Interviewer: The target is a Corynebacterium protein containing a ferric siderophore reductase C-terminal domain: MSLPWASLVADSPRFEQFVFGGSEVTGTDWVPESVRAGAEQFRLPERQLAQLWWYSFGNSVIAPAVHLMVGYEAIPSLDFSAGRVTREGFWCGFHTEQSAESAKAAGAELAESVAPLIDVLGSTFELRPAPLWALTADALRQSALEAGNENFDPVLGVEVARDLIAGLGKGAEVDFSAVVDGEIMAFDPSLGDGCFVFARRMSCCMVYRSPGSGLCTSCPKRPDARREADMIALADSAY

The starting design is a 79-residue minibinder: NEYEFFLEKFREGKFSYKDVIYMLETLSDEELKEFLNSLSKEEFEKLIEILIFKNQALEYVEFFNDEQKEQFLDFITDF

Predicted starting complex, target first:
């Protein structure tokens, strides 16, 4: 069966240029030129511009494919050699007619596909690989959860996120939280489609609000109570 | 004085995500830079959380001032 890229783009026109646009690239020699094409627009030192480029890559290459997995019951292959990676200046895209057997398989394909790109970013712009792998994992998780919440299937969003990360084999472990009727709690599949799910890279003490005092002060990234209230408000406005 | 009203409601947390995005889309480039420059560091962090959540941050990064670009990049690369 052909993959439903046209349906995705019809529902989410922001993806059109990423799925159907640009000019095909192969190998890795194009990457530094693509990064540098953003210099005038973003006015960043090259190292930071490369970080932004990798964040952009997640939004433009990875996110549309993950949206197919959650919202359209289709699992595109993330083997770049079996598809088309594209470029238009700083901006990248991806299209394929090949399917993966599972989200876990697609995650493993993605790991193989992005490793040489991460290597070029590291060697050219002096970026460490671990933060770039973490950004890749973040793109997978955030896209799956976004698609799940938008399609009123947060359970599937979490399942796809977990499978993709298991296949990728990189990135920090996270816990999933849900907003249900204005309350934050740990995600559980029994919550069904009546919840809004988000994820954080946090210790166990950051997953739940502590009564009266908040979270452990030793946590490397302590969530702000204001940020949690903002997430609840955002979840309410999404529906 | 529409921008003062928008700023007031944004700071109060009374705008929905859709209202924030809609208002940003109606601003000219100059108005957008002025709006962004009026935000505190805390208010800017709230804005970028909304933009990242809706996968729209990249449309606005070129209008961030230097401190905001650093704050944004630190936020997305904080691992």

How does it sit?

Designer: Binder L58, V61, F72, L73 and I76 cover a largely hydrophobic patch around target F42, L52 and Y55, while binder F53 rests on target F196 and L234. All structures, and all judgments of whether binding rises, falls or holds, are computed rather than measured.

Interviewer: The first step makes the binder replacements E42Q, E49R and I76F. E42 has no steady contact, E49 lies near like-charged target D230, and I76 touches target Y55. What is the expected affinity change?

Designer: A decrease, so the starting design remains the parent, the best so far. F76 adds target L135, but the pose shifts and R49 lies near target R227, perhaps trading one repulsion for another.

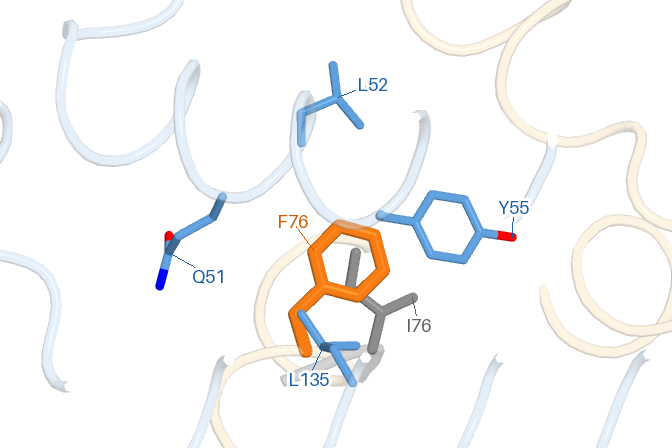
I76F near target Y55 and L135, with the old side chain gray, the new one orange and target residues blue. In every panel, a dashed line is a polar contact in that particular model; the text follows the consensus of the predictions, so the two can differ.

Interviewer: Take G13K, E49M and N55Q. G13 has no steady partner, E49 neighbors target D230, and N55 hydrogen-bonds to target N59. Is this an upgrade?

Designer: Yes, a predicted upgrade, and the new parent. In a shifted pose, M49 lies against target R227, D230 and M231, Q55 hydrogen-bonds to target S143, and K13 stays free. Neutral methionine plausibly suits a spot flanked by both charges, though no replacement is isolated.

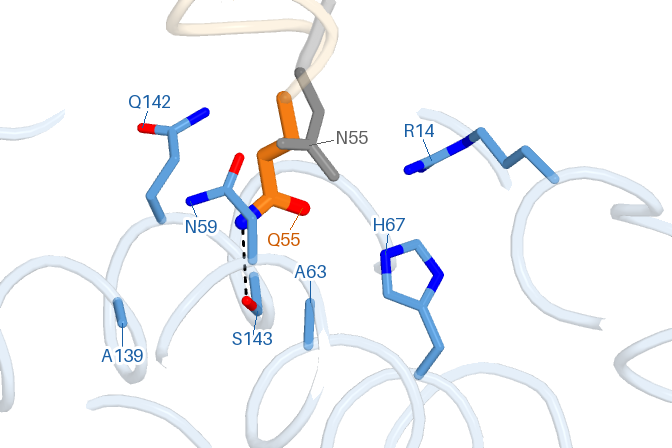
N55Q among target N59, Q142 and S143.

Interviewer: Binder K18 grazes target A238 and Y239, while binder E62 touches target Q41 and F42, hydrogen-bonding to the former. After K18V and E62L, does the binder attach better?

Designer: No, it is predicted to attach less well. V18 has no steady contact, and L62 only leans on target Q41. Leucine may suit that polar neighbor poorly, but either replacement could be responsible.

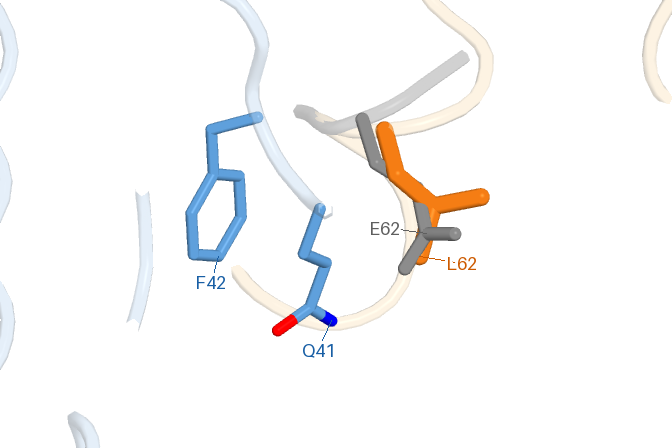
E62L beside target Q41 and F42.

Interviewer: E62Y and F72Y alter the partners of target Q41 and Y55, respectively. Describe the binding consequence.

Designer: Decline, predicted to be large. Y62 touches target Q41 without a hydrogen bond, and Y72 moves to target L52. Its added hydroxyl may be unwelcome in that hydrophobic patch.

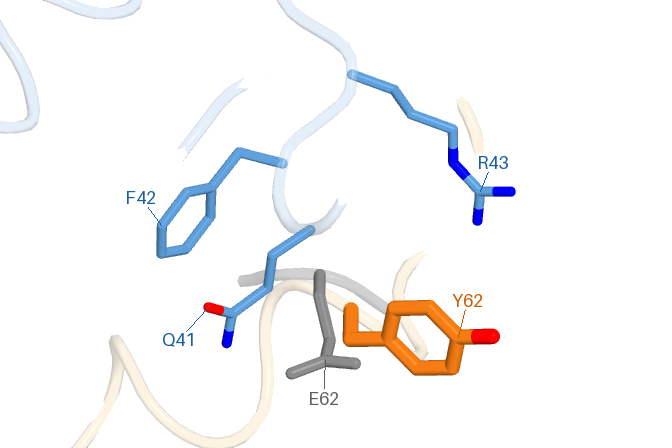
E62Y beside target Q41, F42 and R43.

Interviewer: Now E62I, F75W and F79L. E62 bonds to target Q41, F75 touches target R227, and F79's backbone bonds to target R201. Tell me if this compromises binding.

Designer: Yes, modelled binding is compromised. Both hydrogen bonds go, W75 meets target V207, and L79 only brushes target D138. The pose shifts, possibly to accommodate the reshaped end of the binder.

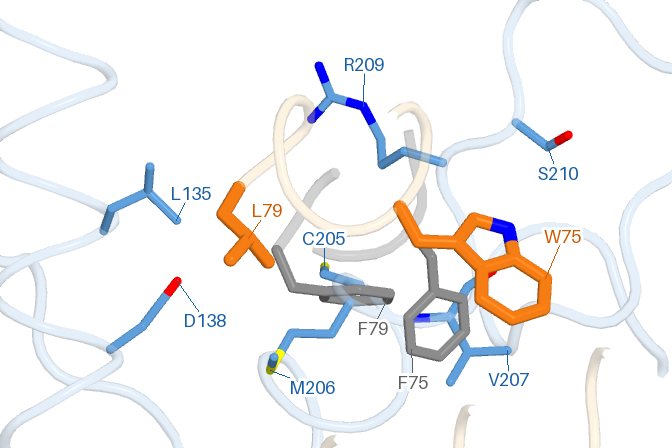
F79L and F75W near target L135, D138 and V207.

Interviewer: Consider F53T, E62W and I76H. F53 contacts target Q142, F198, M231 and L234, E62 bonds to target Q41, and I76 touches target Y55. What affinity change is expected?

Designer: A large decrease. T53 keeps a backbone bond to target Q142 but packs only against target L234. W62 reaches target W91 but loses the hydrogen bond, and H76 stays on target Y55. Losing the ring at binder position 53 probably contributes.

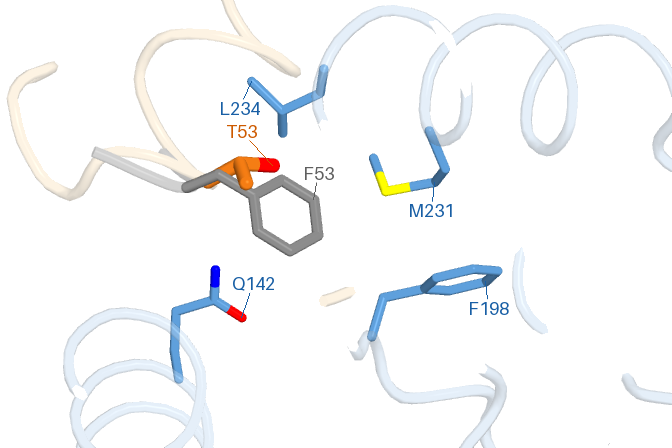
F53T among target Q142, F198, M231 and L234.

Interviewer: What about K46T, I52L and E62L? K46 rests on target D230, I52 skims target Y55 and Q142, and E62 bonds to target Q41. An upgrade?

Designer: No, a large predicted downgrade. L62 loses its bond, yet T46 hydrogen-bonds to target R226 and D230, and binder L52 settles against target Y55. The contacts don't explain so large a drop.

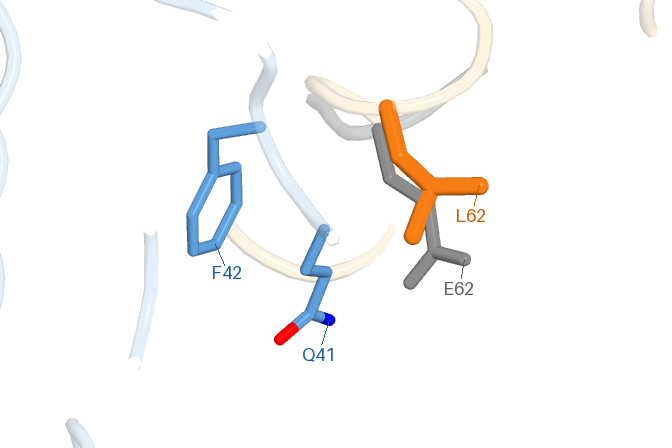
E62L with target Q41 and F42.

Interviewer: Next come E42D, F53Y and L58A. E42 grazes target R226, F53 lies between target Q142 and L234, and L58 contacts target L52, Y55, S56 and W91. Does the binder attach better?

Designer: Yes, it is predicted to, and this becomes the parent. D42 forms a salt bridge with target R226, Y53 hydrogen-bonds to target N149, and A58 keeps its neighbors except target L52. Tyrosine plausibly helps by keeping the ring while adding a polar tip.

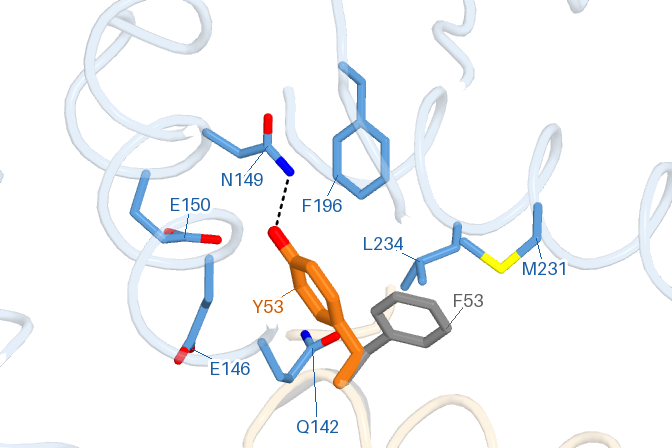
F53Y among target E146, N149, F196 and L234.

Interviewer: Take Y17R, K46Q and Q55V. Y17 hydrogen-bonds to target E150 and S237, K46 brushes target D230, and Q55 bonds to target S143. The binding consequence?

Designer: Decline, as modelled. R17 bonds to the backbone of target A238, Q46 rests on target D230, and V55 has no steady contact. Valine may be too short and nonpolar to stand in for glutamine.

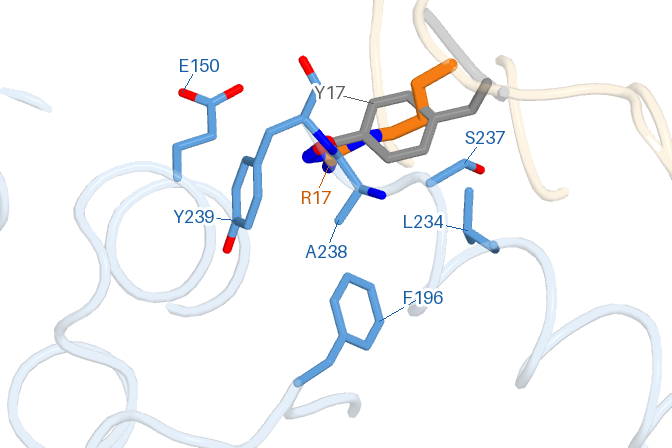
Y17R near target E150, S237 and A238.

Interviewer: Binder E45 forms a salt bridge with target R227, and binder V61 touches target F42 and L52. Do E45D and V61I compromise binding?

Designer: No, predicted binding is intact, about level with the parent, which stays. D45 pairs with target R226 instead, and I61 keeps the same neighbors. Both preserve the chemistry, which probably explains the tolerance.

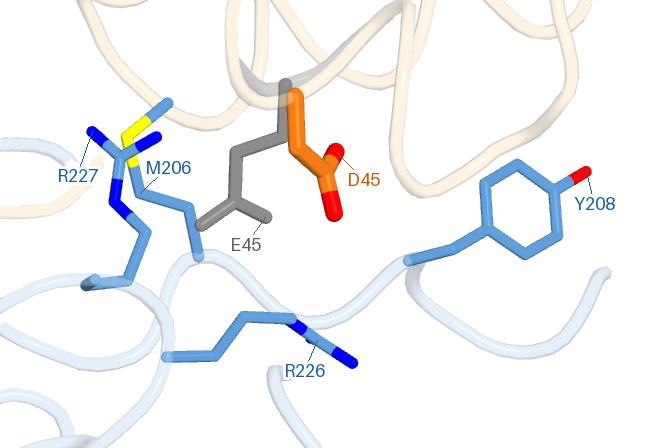
E45D near target R226 and R227.

Interviewer: Now S16A, Y53F and E59H. S16 and E59 lightly touch target S237 and W91, respectively, and Y53 bonds to target N149. What is the expected affinity change?

Designer: A decrease. A16 loses contact, H59 leans on target W91, and F53 still packs but cannot bond to target N149. Binder Y17 also loses its bond to target E150. This suggests the hydroxyl at position 53 matters, without isolating it.

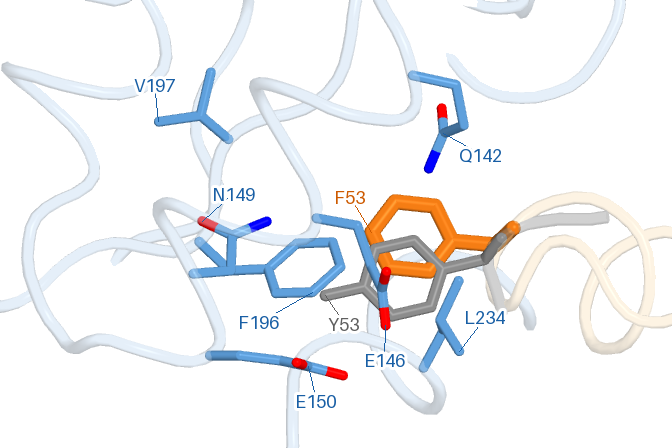
Y53F among target Q142, N149 and F196.

Interviewer: With binder Y17 bonded to target E150 and binder K46 skimming target D230, is Y17R plus K46Y an upgrade?

Designer: Yes, a computed upgrade, carried forward as the parent. R17 forms a salt bridge with target E150 and touches target F196, while Y46 spreads over target D230, A233 and L234. Charge pairing and broader packing may both help. Y17R also appears in a losing step, so its companions seem to matter.

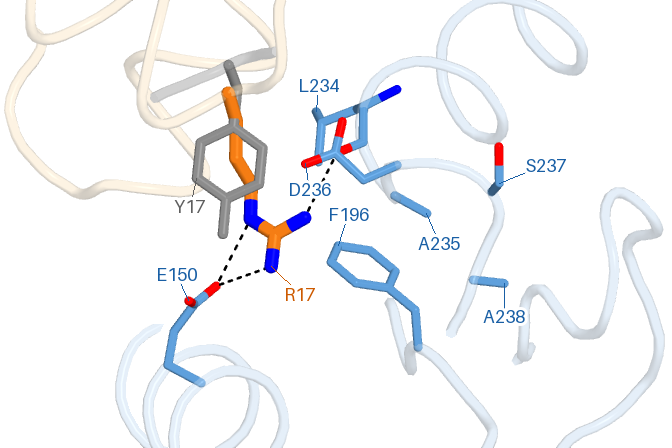
Y17R near target E150, F196 and L234.

Interviewer: Consider I52K, Y53W and A58K. I52 grazes target Y55 and Q142, Y53 bonds to target N149 and E150, and A58 nestles against target Y55, S56 and W91. Does it attach better?

Designer: No, far less well in the prediction. No reliable pose emerges, so there are no contacts to read. Burying a lysine or crowding in tryptophan could be the cause.

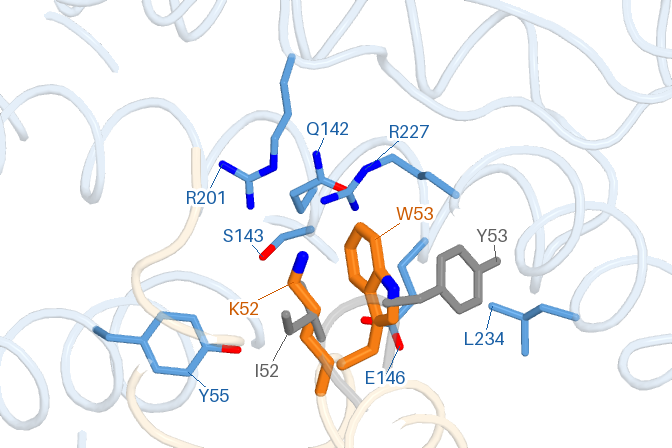
Y53W and I52K with target Y55, Q142 and E146.

Interviewer: Next are D42E, E45D and A58V. D42 pairs with target R226, E45 with target R226 and R227, and A58 sits by target Y55 and W91. The effect on binding?

Designer: None, or little, is predicted, so the parent stays. E42 loses its salt bridge, D45 keeps both, and V58 adds target F42 and L52. Gains and losses may cancel.

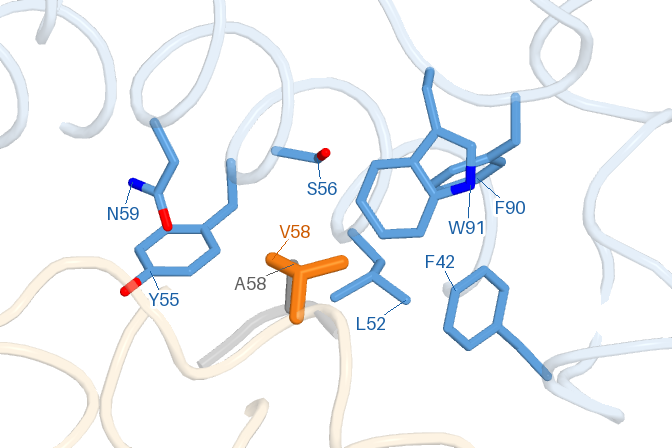
A58V among target F42, L52, Y55 and W91.

Interviewer: Binder R17 pairs with target E150, and binder E62 bonds to target Q41. Tell me if R17P and E62A compromise binding.

Designer: No, modelled binding is about unchanged, and the parent is kept. P17 rests on target L234 and A238, and A62 still touches target Q41 and F42. New hydrogen bonds from binder F15 and Q55 may compensate, so neither lost interaction looks essential.

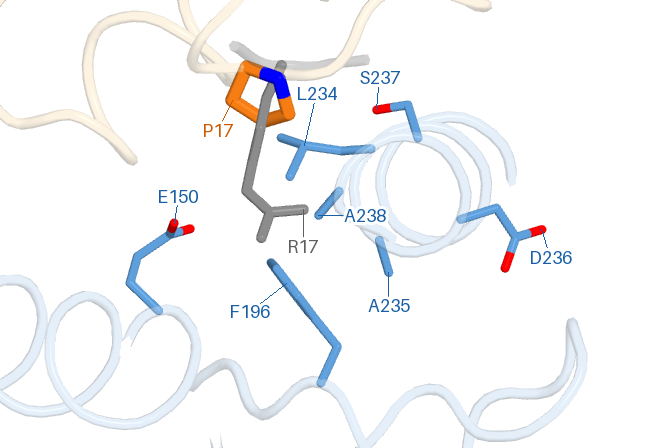
R17P near target E150, L234 and A238.

Interviewer: Which design is best overall?

Designer: The parent from step twelve, predicted to bind far better than the start. It carries G13K, Y17R, E42D, K46Y, E49M, F53Y, N55Q and L58A: NEYEFFLEKFREKKFSRKDVIYMLETLSDEELKEFLNSLSKDEFEYLIMILIYKQQAAEYVEFFNDEQKEQFLDFITDF

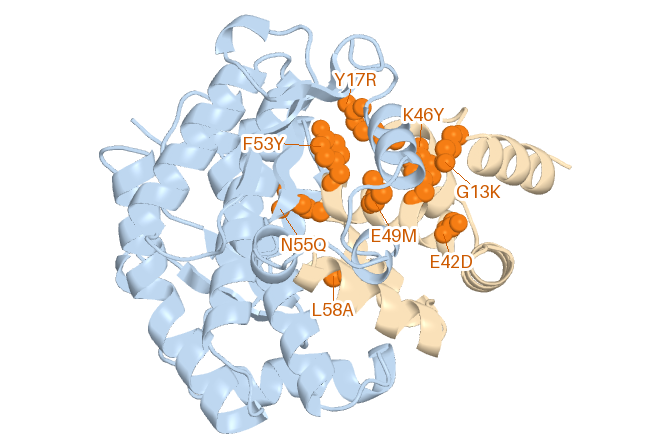
The final complex, with the target pale blue, the binder pale orange and side chains that differ from the start as orange spheres.

Interviewer: What does this target want from a binder?

Designer: The predictions favor hydrophobic side chains at binder positions 58, 61, 72, 73 and 76, over the patch around target F42, L52 and Y55, with alanine sufficient at 58. They favor tyrosine at 53, packing on target F196 and L234 while bonding to target N149, and glutamine at 55 beside target S143. Around target D230 they prefer uncharged packing from binder Y46 and M49. Acids at 42 and 45 complement target R226 and R227, and arginine at 17 is one workable partner for target E150.

They disfavor a charge at binder position 49, threonine at 53, valine at 55, bulky hydrophobic residues at 62, and lysines at 52 and 58 combined with tryptophan at 53. Every step changes several residues, so each preference remains an inference.